Designing a minibinder for an AlpA family phage regulatory protein

Target sequence: MSDKTFSPPSEELRTKLLARSGQCERLVRESDRRAITGVSRTQWWTLERKRAAPARLKLGCNSVAWRLSDLLAWIEQQGA

Starting binder, 92 residues: HQNISDFLSASEMYRFVDRAIDRLIAMEDRGTPLTGQNVYAALTRVARELGLEGIIGAMLREMREQGRDTEEELIAFINRVEREADELARQQ

Predicted complex (target, then binder):
């Protein structure tokens, strides 16, 4: 797993990654985040603390999510 | 050394992990530093709130008595609980 700092992708790259996955942009909650990335909750949180994973979005009232395109970009970075 | 999964269900272990991580994130969001002392107190409180004091609380106290209650060690403990929950869930 790369500990490289995660930089948000351009909107052009987001569009490409979403199209390649056959999906539309959406907010992803923790259970789907784990299914998509294959990374346990504790380890994902550790990556976030190092800025090696996409920053979570706060939806209010202790709700968090990630943009799907951020997760896809993160996965692409692991493959590079 | 005994597995945590000898005493807790996967569901109980996941509830602890989820609540612990949520609480630590909330502490960081409020500007509370994650020291060994603050993390220990948070995990102990989570264990009590979930009725897991007899197992998780006891393990945390043992860690503190052994001097293994730094932030790093306590986060590693959360990771261990998650790993054992994953293993138990895979067996079922």
């Amino acid at each position: 797993m790369s500990d490289k700092t995660f930089s948000p992708p351009s909107e052009e790259l987001r569009t490409k990654l979403l199209a390649r996955s056959g999906q539309c942009e959406r907010l992803v909650r923790e259970s789907d985040r784990r299914a998509i990335t294959g990374v346990s909750r504790t380890q994902w949180w550790t990556l976030e603390r190092k800025r090696a994973a996409p920053a979570r979005l706060k939806l209010g009232c202790n709700s968090v999510a990630w943009r799907l395109s951020d997760l896809l970009a993160w996965i692409e970075q692991q493959g590079a | 050394h005994q597995n945590i999964s000898d005493f807790l269900s996967a569901s109980e272990m996941y509830r602890f992990v989820d609540r612990a991580i949520d609480r630590l994130i909330a502490m960081e969001d409020r500007g509370t530093p994650l020291t060994g002392q603050n993390v220990y107190a948070a995990l102990t409180r989570v264990a009590r709130e979930l009725g897991l004091e007899g197992i998780i609380g006891a393990m945390l106290r043992e860690m503190r008595e052994q001097g293994r209650d730094t932030e790093e060690e306590l986060i590693a403990f959360i990771n261990r609980v998650e790993r054992e929950a994953d293993e138990l869930a895979r067996q079922q």

The site centred on a helical stretch of the target bearing Arg41, Thr42, Trp45 and Arg49, with Arg34, Arg56 and Lys58 nearby. The binder met it with helices 1 and 4 and a loop residue, Leu34. All structures here were computed, and every binding outcome is a prediction drawn from those models, not a measurement. Each round altered the working design, the best so far, and was compared with it.

Round 1 tried I21R in helix 1, where the binder's Ile21 lay against the target's Arg41 and Trp45. The mutation was predicted to weaken binding greatly and was dropped. No reliable complex emerged. A positive charge beside the target's Arg41, replacing a compact hydrophobic group, was probably unfavorable.

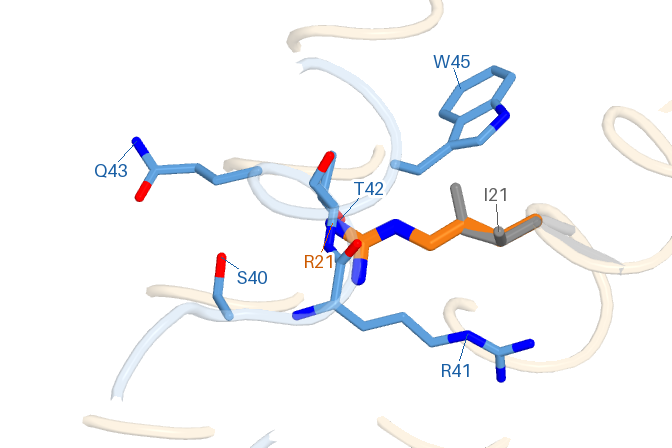
I21R overlaid on the earlier pose near target Arg41 and Trp45, with the old side chain gray, the new one orange and target residues blue. Dashes in these pictures mark polar contacts in a single prediction; some don't hold up in repeat predictions, and the text doesn't count them.

Round 2 combined L24F+E71A. The binder's Leu24, in helix 1, rested on the target's Trp45, and Glu71, in helix 4, formed a salt bridge with Arg49. Predicted binding was essentially unchanged, and neither mutation was kept. Phe24 still rested on Trp45, while Ala71 made no lasting contact. Either both changes mattered little or they cancelled.

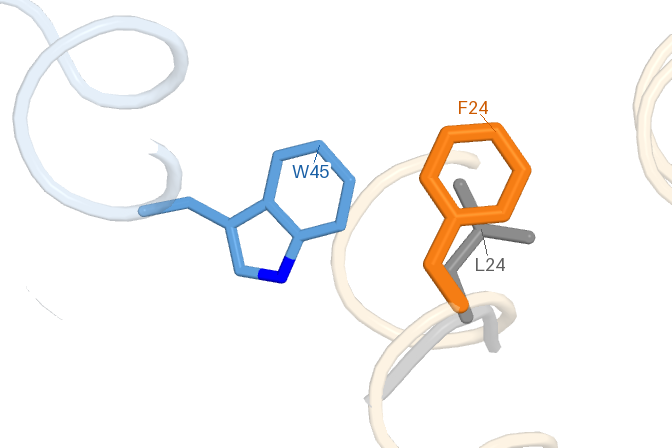
L24F beside target Trp45.

Round 3 made E71T alone, again replacing the binder's partner for target Arg49. The variant was an about equal predicted binder, so the working design stood. Thr71 had no consistent contact with the target. The salt bridge seemed dispensable, perhaps because the binder's Glu28 also paired with Arg49.

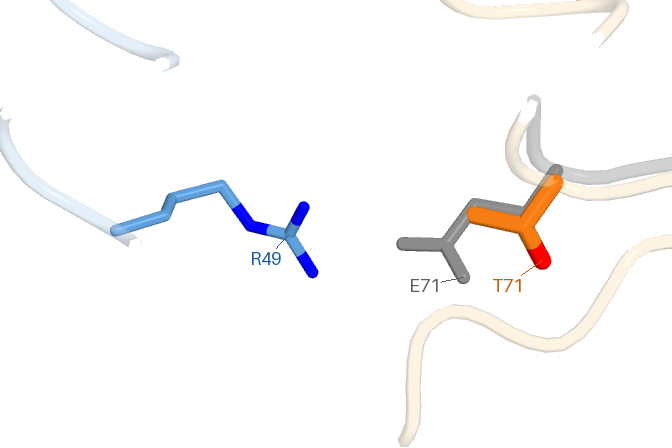
E71T beside target Arg49.

Round 4 tested E82Q in helix 4. The binder's Glu82 formed a salt bridge with the target's Arg34, lay against Ser40 and Arg41, and hydrogen-bonded to Thr42 and to the backbone of Arg41 and Thr42. The result was a much poorer predicted binder, which was discarded. The model could not place it with confidence. Glutamine has nearly the same shape as glutamate, so the site probably needed the carboxylate, which is charged and accepts hydrogen bonds through both oxygens.

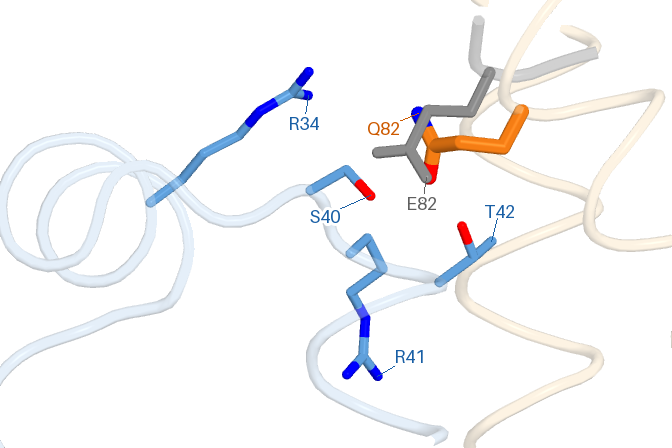
E82Q with target Arg34, Ser40, Arg41 and Thr42.

Round 5 paired D18N+L24F in helix 1, where the binder's Asp18 formed a salt bridge with target Arg41 and Leu24 touched Trp45. Together they were predicted to strengthen binding, and both entered the working design. Asn18 hydrogen-bonded to Arg41, Phe24 lay on Trp45, and the binder's Glu28 gained packing and a hydrogen bond with Trp45. A closer fit around the tryptophan may explain the gain, though neither mutation was tried alone.

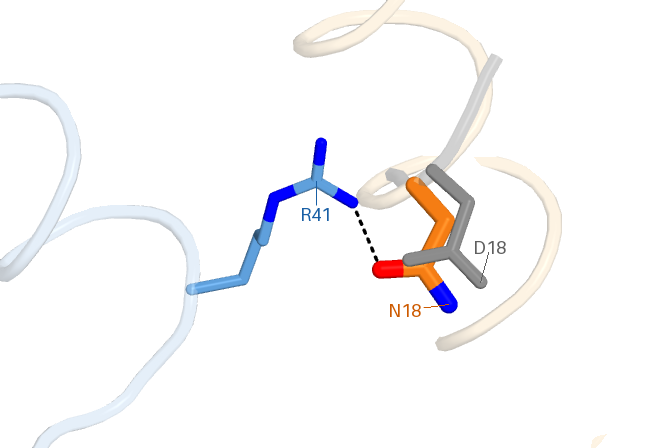
D18N beside target Arg41.

Round 6 introduced E71D+E82K in helix 4. The binder's Glu71 paired with target Arg49, and Glu82 engaged Arg34 and the Ser40 to Thr42 segment. Predicted binding fell sharply, and the pair was rejected. No dependable pose was found. Earlier rounds made the charge reversal next to Arg34 the likelier cause, but the two changes were not separated.

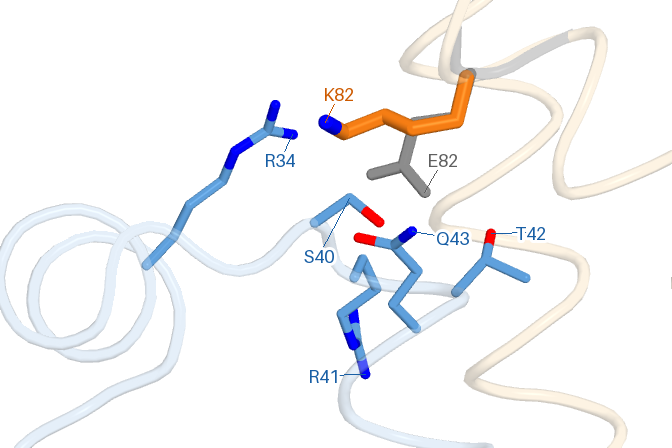
E82K overlaid on the earlier pose, with target Arg34 and Ser40 to Gln43.

Round 7 tried I25D in helix 1. The binder's Ile25 had initially touched target Trp45, but in the working design it lay against Arg56. This variant was a poorer predicted binder and was set aside. Asp25 formed a salt bridge with Arg56 and a hydrogen bond with Trp45, while the binder's Glu28 lost its hold on that tryptophan. The new polar contacts apparently did not repay the lost packing.

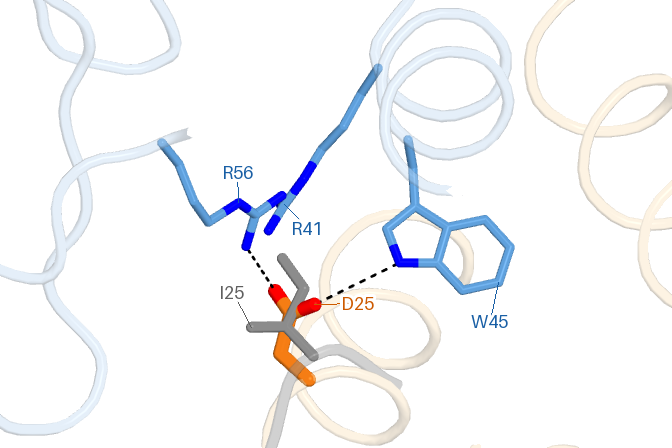
I25D with target Arg41, Trp45 and Arg56.

Round 8 combined I25Q+I75N, replacing the binder's Ile25, on target Arg56, and Ile75 of helix 4, on Trp45. The pair was predicted to weaken binding and was not kept. Gln25 touched Trp45 and hydrogen-bonded to Glu48 and Arg56, but Asn75 only grazed Trp45 and Arg49. Other contacts appeared, while the binder's Asn18 and Glu28 lost their hydrogen bonds to Arg41 and Trp45, respectively. Thinner hydrophobic cover on the tryptophan may have contributed, though either mutation could have been responsible.

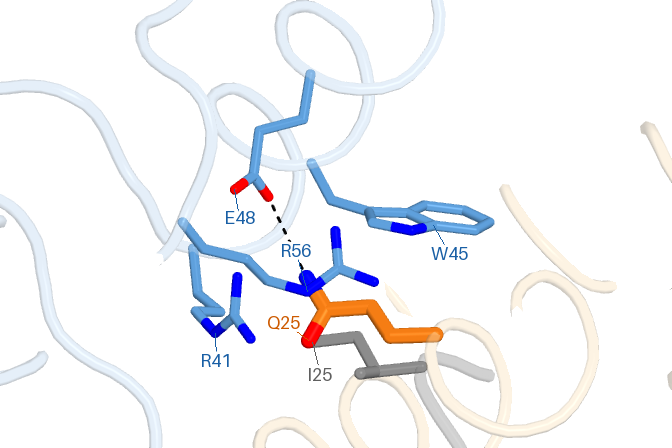
I25Q with target Arg41, Trp45, Glu48 and Arg56.

Round 9 made I25R, again replacing the binder's isoleucine that lay on target Arg56. It gave a better predicted binder, which became the working design. Arg25 formed salt bridges with the target's Glu30 and Glu48 and packed along Arg56, Val64 and Trp66. The binder's Asp29 gained a salt bridge to Arg56, while Asp22 lost its bridge to Arg41. Arginine's reach and charge probably let it exploit the acidic residues enough to outweigh sitting near the positive Arg56.

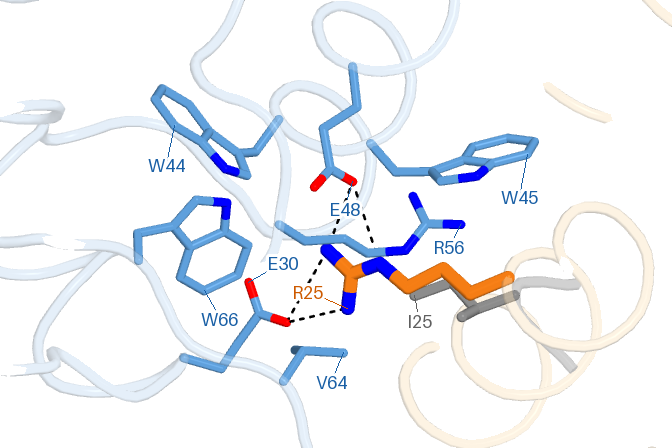
I25R with target Glu30, Glu48, Arg56, Val64 and Trp66.

Round 10 tested E82F, replacing the binder glutamate that bonded to target Arg34 and Ser40 to Thr42. A large loss of binding was predicted, and Glu82 stayed. The binder adopted a different pose, with Phe82 against the target's Glu25 and Arg26. A nonpolar ring could not supply the carboxylate's bonds, which presumably had fixed the original orientation.

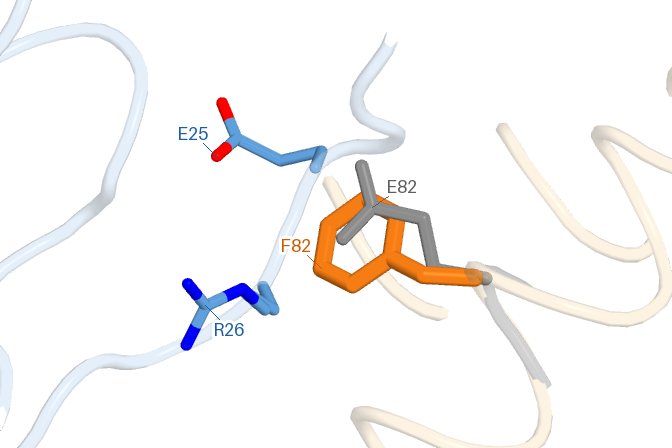
E82F near target Glu25 and Arg26, with the earlier binder overlaid on the variant's pose.

Round 11 paired I21E+N79V. The binder's Ile21 sat against target Arg41 and Trp45, and Asn79, in helix 4, by now only brushed Ser40, Thr42 and Gln43. The variant was a far poorer predicted binder and was dropped. Its placement on the target was uncertain. Burying a charge beside Trp45 may have been costly even with Arg41 nearby, but the share due to Val79 was unknown.

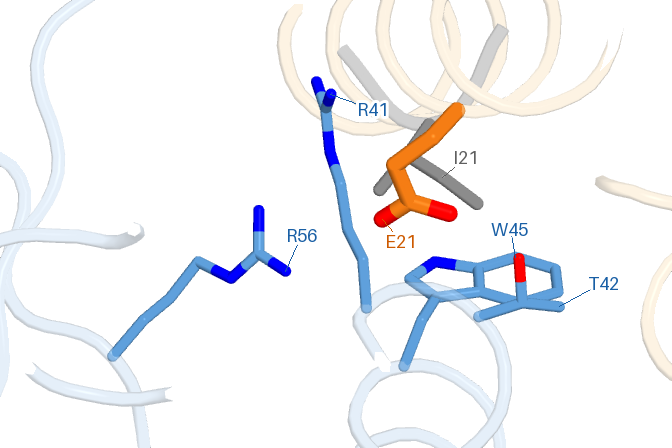
I21E with target Arg41, Thr42, Trp45 and Arg56.

Round 12 introduced I21T+R25Y. The binder's Ile21 contacted target Arg41 and Trp45, while Arg25 bridged to Glu30 and Glu48 and lay along Arg56, Val64 and Trp66. These mutations were predicted to weaken binding substantially, and neither was retained. Thr21 kept the same neighbors. Tyr25 packed on Trp45, Glu48, Arg56 and Val64 and hydrogen-bonded to Glu48, but made no salt bridges. Both the missing charge and the smaller, more polar threonine could have contributed.

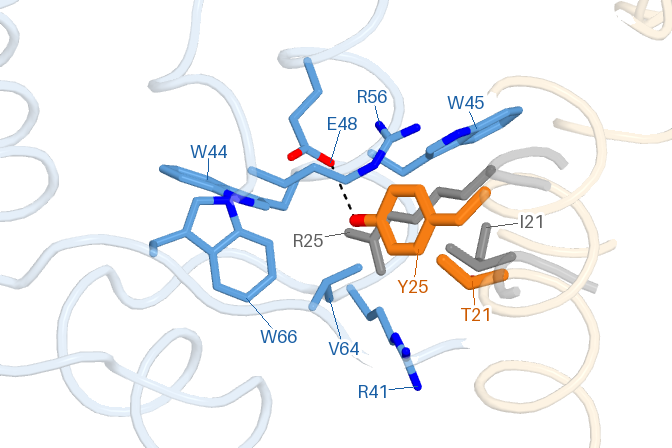
R25Y and I21T with target Arg41, Trp45, Glu48, Arg56 and Val64.

Round 13 tried I21Y alone, at the binder's contact with target Arg41 and Trp45. Predicted binding was much weaker, so Ile21 remained. Tyr21 kept those contacts and added packing and a hydrogen bond with Thr42. However, the binder's Arg25 lost Glu30 and Trp66 and came near the target's positive Arg41. The bulky ring seemed to disturb the fit of helix 1 at a cost greater than its own gains.

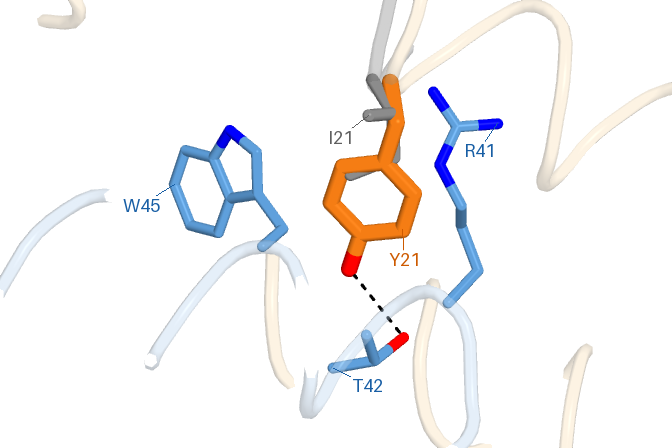
I21Y with target Arg41, Thr42 and Trp45.

Round 14 made E28I in helix 1. The binder's Glu28 packed against and hydrogen-bonded to target Trp45 and formed salt bridges with Arg49 and Arg56. This produced a markedly poorer predicted binder, which was rejected. Ile28 kept only the packing on Trp45, and elsewhere the binder's Arg25 left Val64 and Ile78 left Thr42. Hydrophobic contact apparently could not replace an acid lying between arginines.

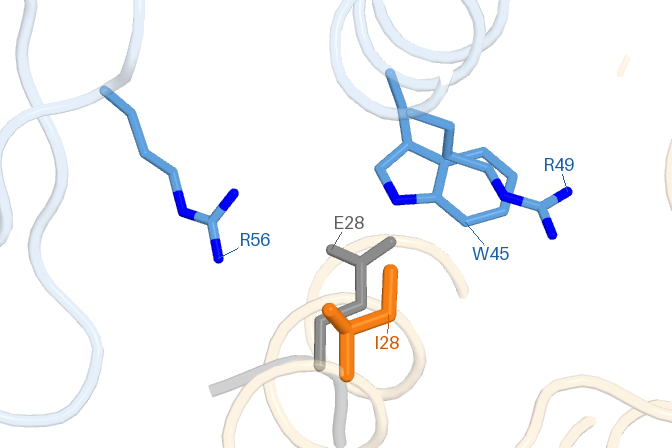
E28I with target Trp45, Arg49 and Arg56.

Round 15 combined R25Q+E28A. The binder's Arg25 paired with target Glu30 and Glu48, and Glu28 engaged Trp45, Arg49 and Arg56. The combination was predicted to weaken binding severely and was discarded. Gln25 touched only Arg56, Ala28 made no stable contact, and the binder's Asp29 lost its bridge to Arg56 and its packing on Lys58. Dismantling this charged network was the probable cause, though the loss could not be divided between the mutations.

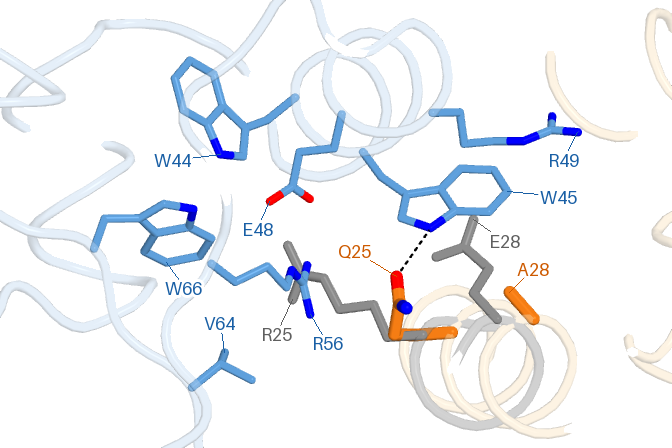
R25Q and E28A with target Trp45, Glu48, Arg49 and Arg56.

Round 16 tested L34F in the binder's loop, where Leu34 touched target Trp45. Predicted binding hardly moved, and the leucine stayed. Phe34 also touched Trp45, while the binder's Glu28 lost its salt bridge to Arg49. The position seemed to accept a larger hydrophobic group without profiting from it.

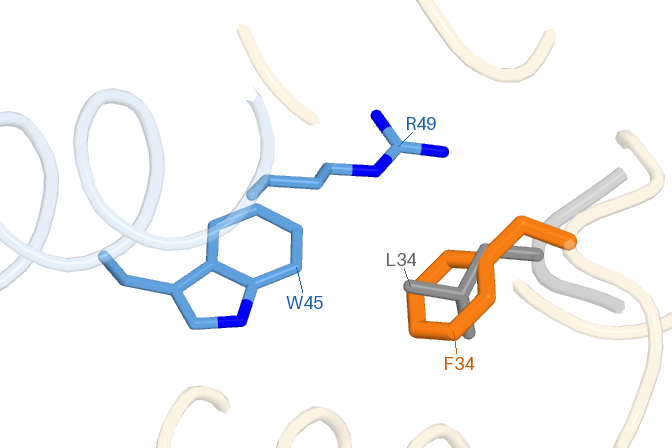
L34F with target Trp45 and Arg49.

Round 17 tried N79D in helix 4, where the binder's Asn79 made only faint contact with target Ser40, Thr42 and Gln43. The mutation was predicted to strengthen binding and was carried forward. Asp79 hydrogen-bonded to Gln43. A carboxylate is a stronger acceptor than an amide, and its charge may also have suited this arginine-rich face.

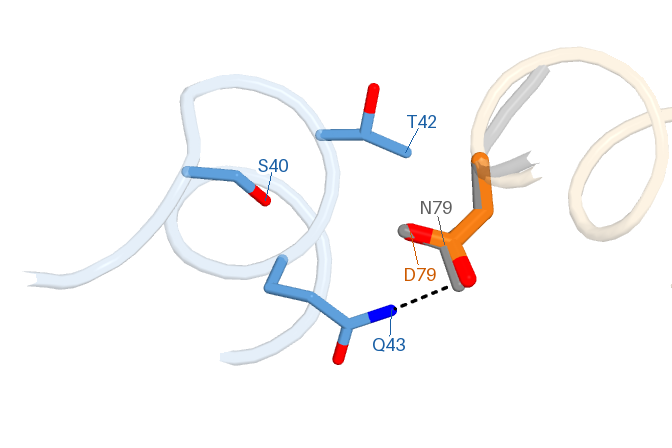
N79D with target Ser40, Thr42 and Gln43.

The best design overall carried D18N+L24F+I25R+N79D. It was a far better predicted binder than the starting design, and its interface was modelled with confidence.

Final binder: HQNISDFLSASEMYRFVNRAIDRFRAMEDRGTPLTGQNVYAALTRVARELGLEGIIGAMLREMREQGRDTEEELIAFIDRVEREADELARQQ

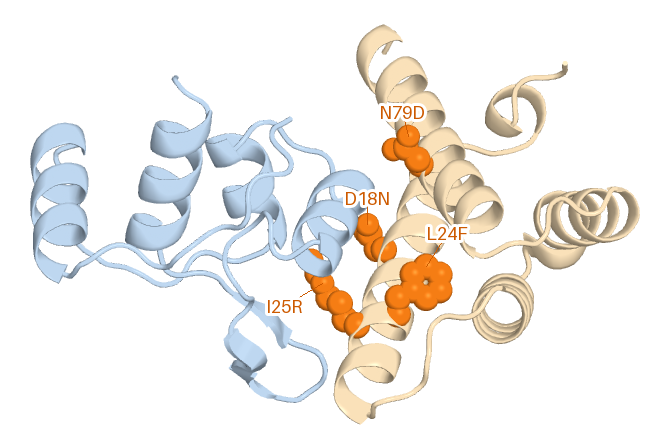
The final complex, with the target pale blue, the binder pale orange and side chains that differ from the start as orange spheres.

For this target, the predictions favored hydrophobic cover for Trp45, surrounded by well-placed charges. Binder positions 21, 24, 34 and 75 supplied that cover, with isoleucine preferred at 21 and either leucine or phenylalanine accepted at 34. Glutamate was favored at 82, facing the target's Arg34 and the Arg41 and Thr42 backbone, and at 28, facing Trp45, Arg49 and Arg56. Position 25 did best with arginine, long enough to reach target Glu30 and Glu48, and 79 with aspartate, next to Gln43. Asn18 and Phe24 were favored as a pair. The binder's Asp29, Ile78 and Asp86 also made contact but were never varied, and the salt bridge from Glu71 appeared optional.

The predictions argued against losing the acid at binder position 82 or 28, even for a similar amide at 82, against charged or bulky residues at 21, and against a short acid at 25. New contacts at a mutated position were not enough when neighboring residues lost their own hold on the target.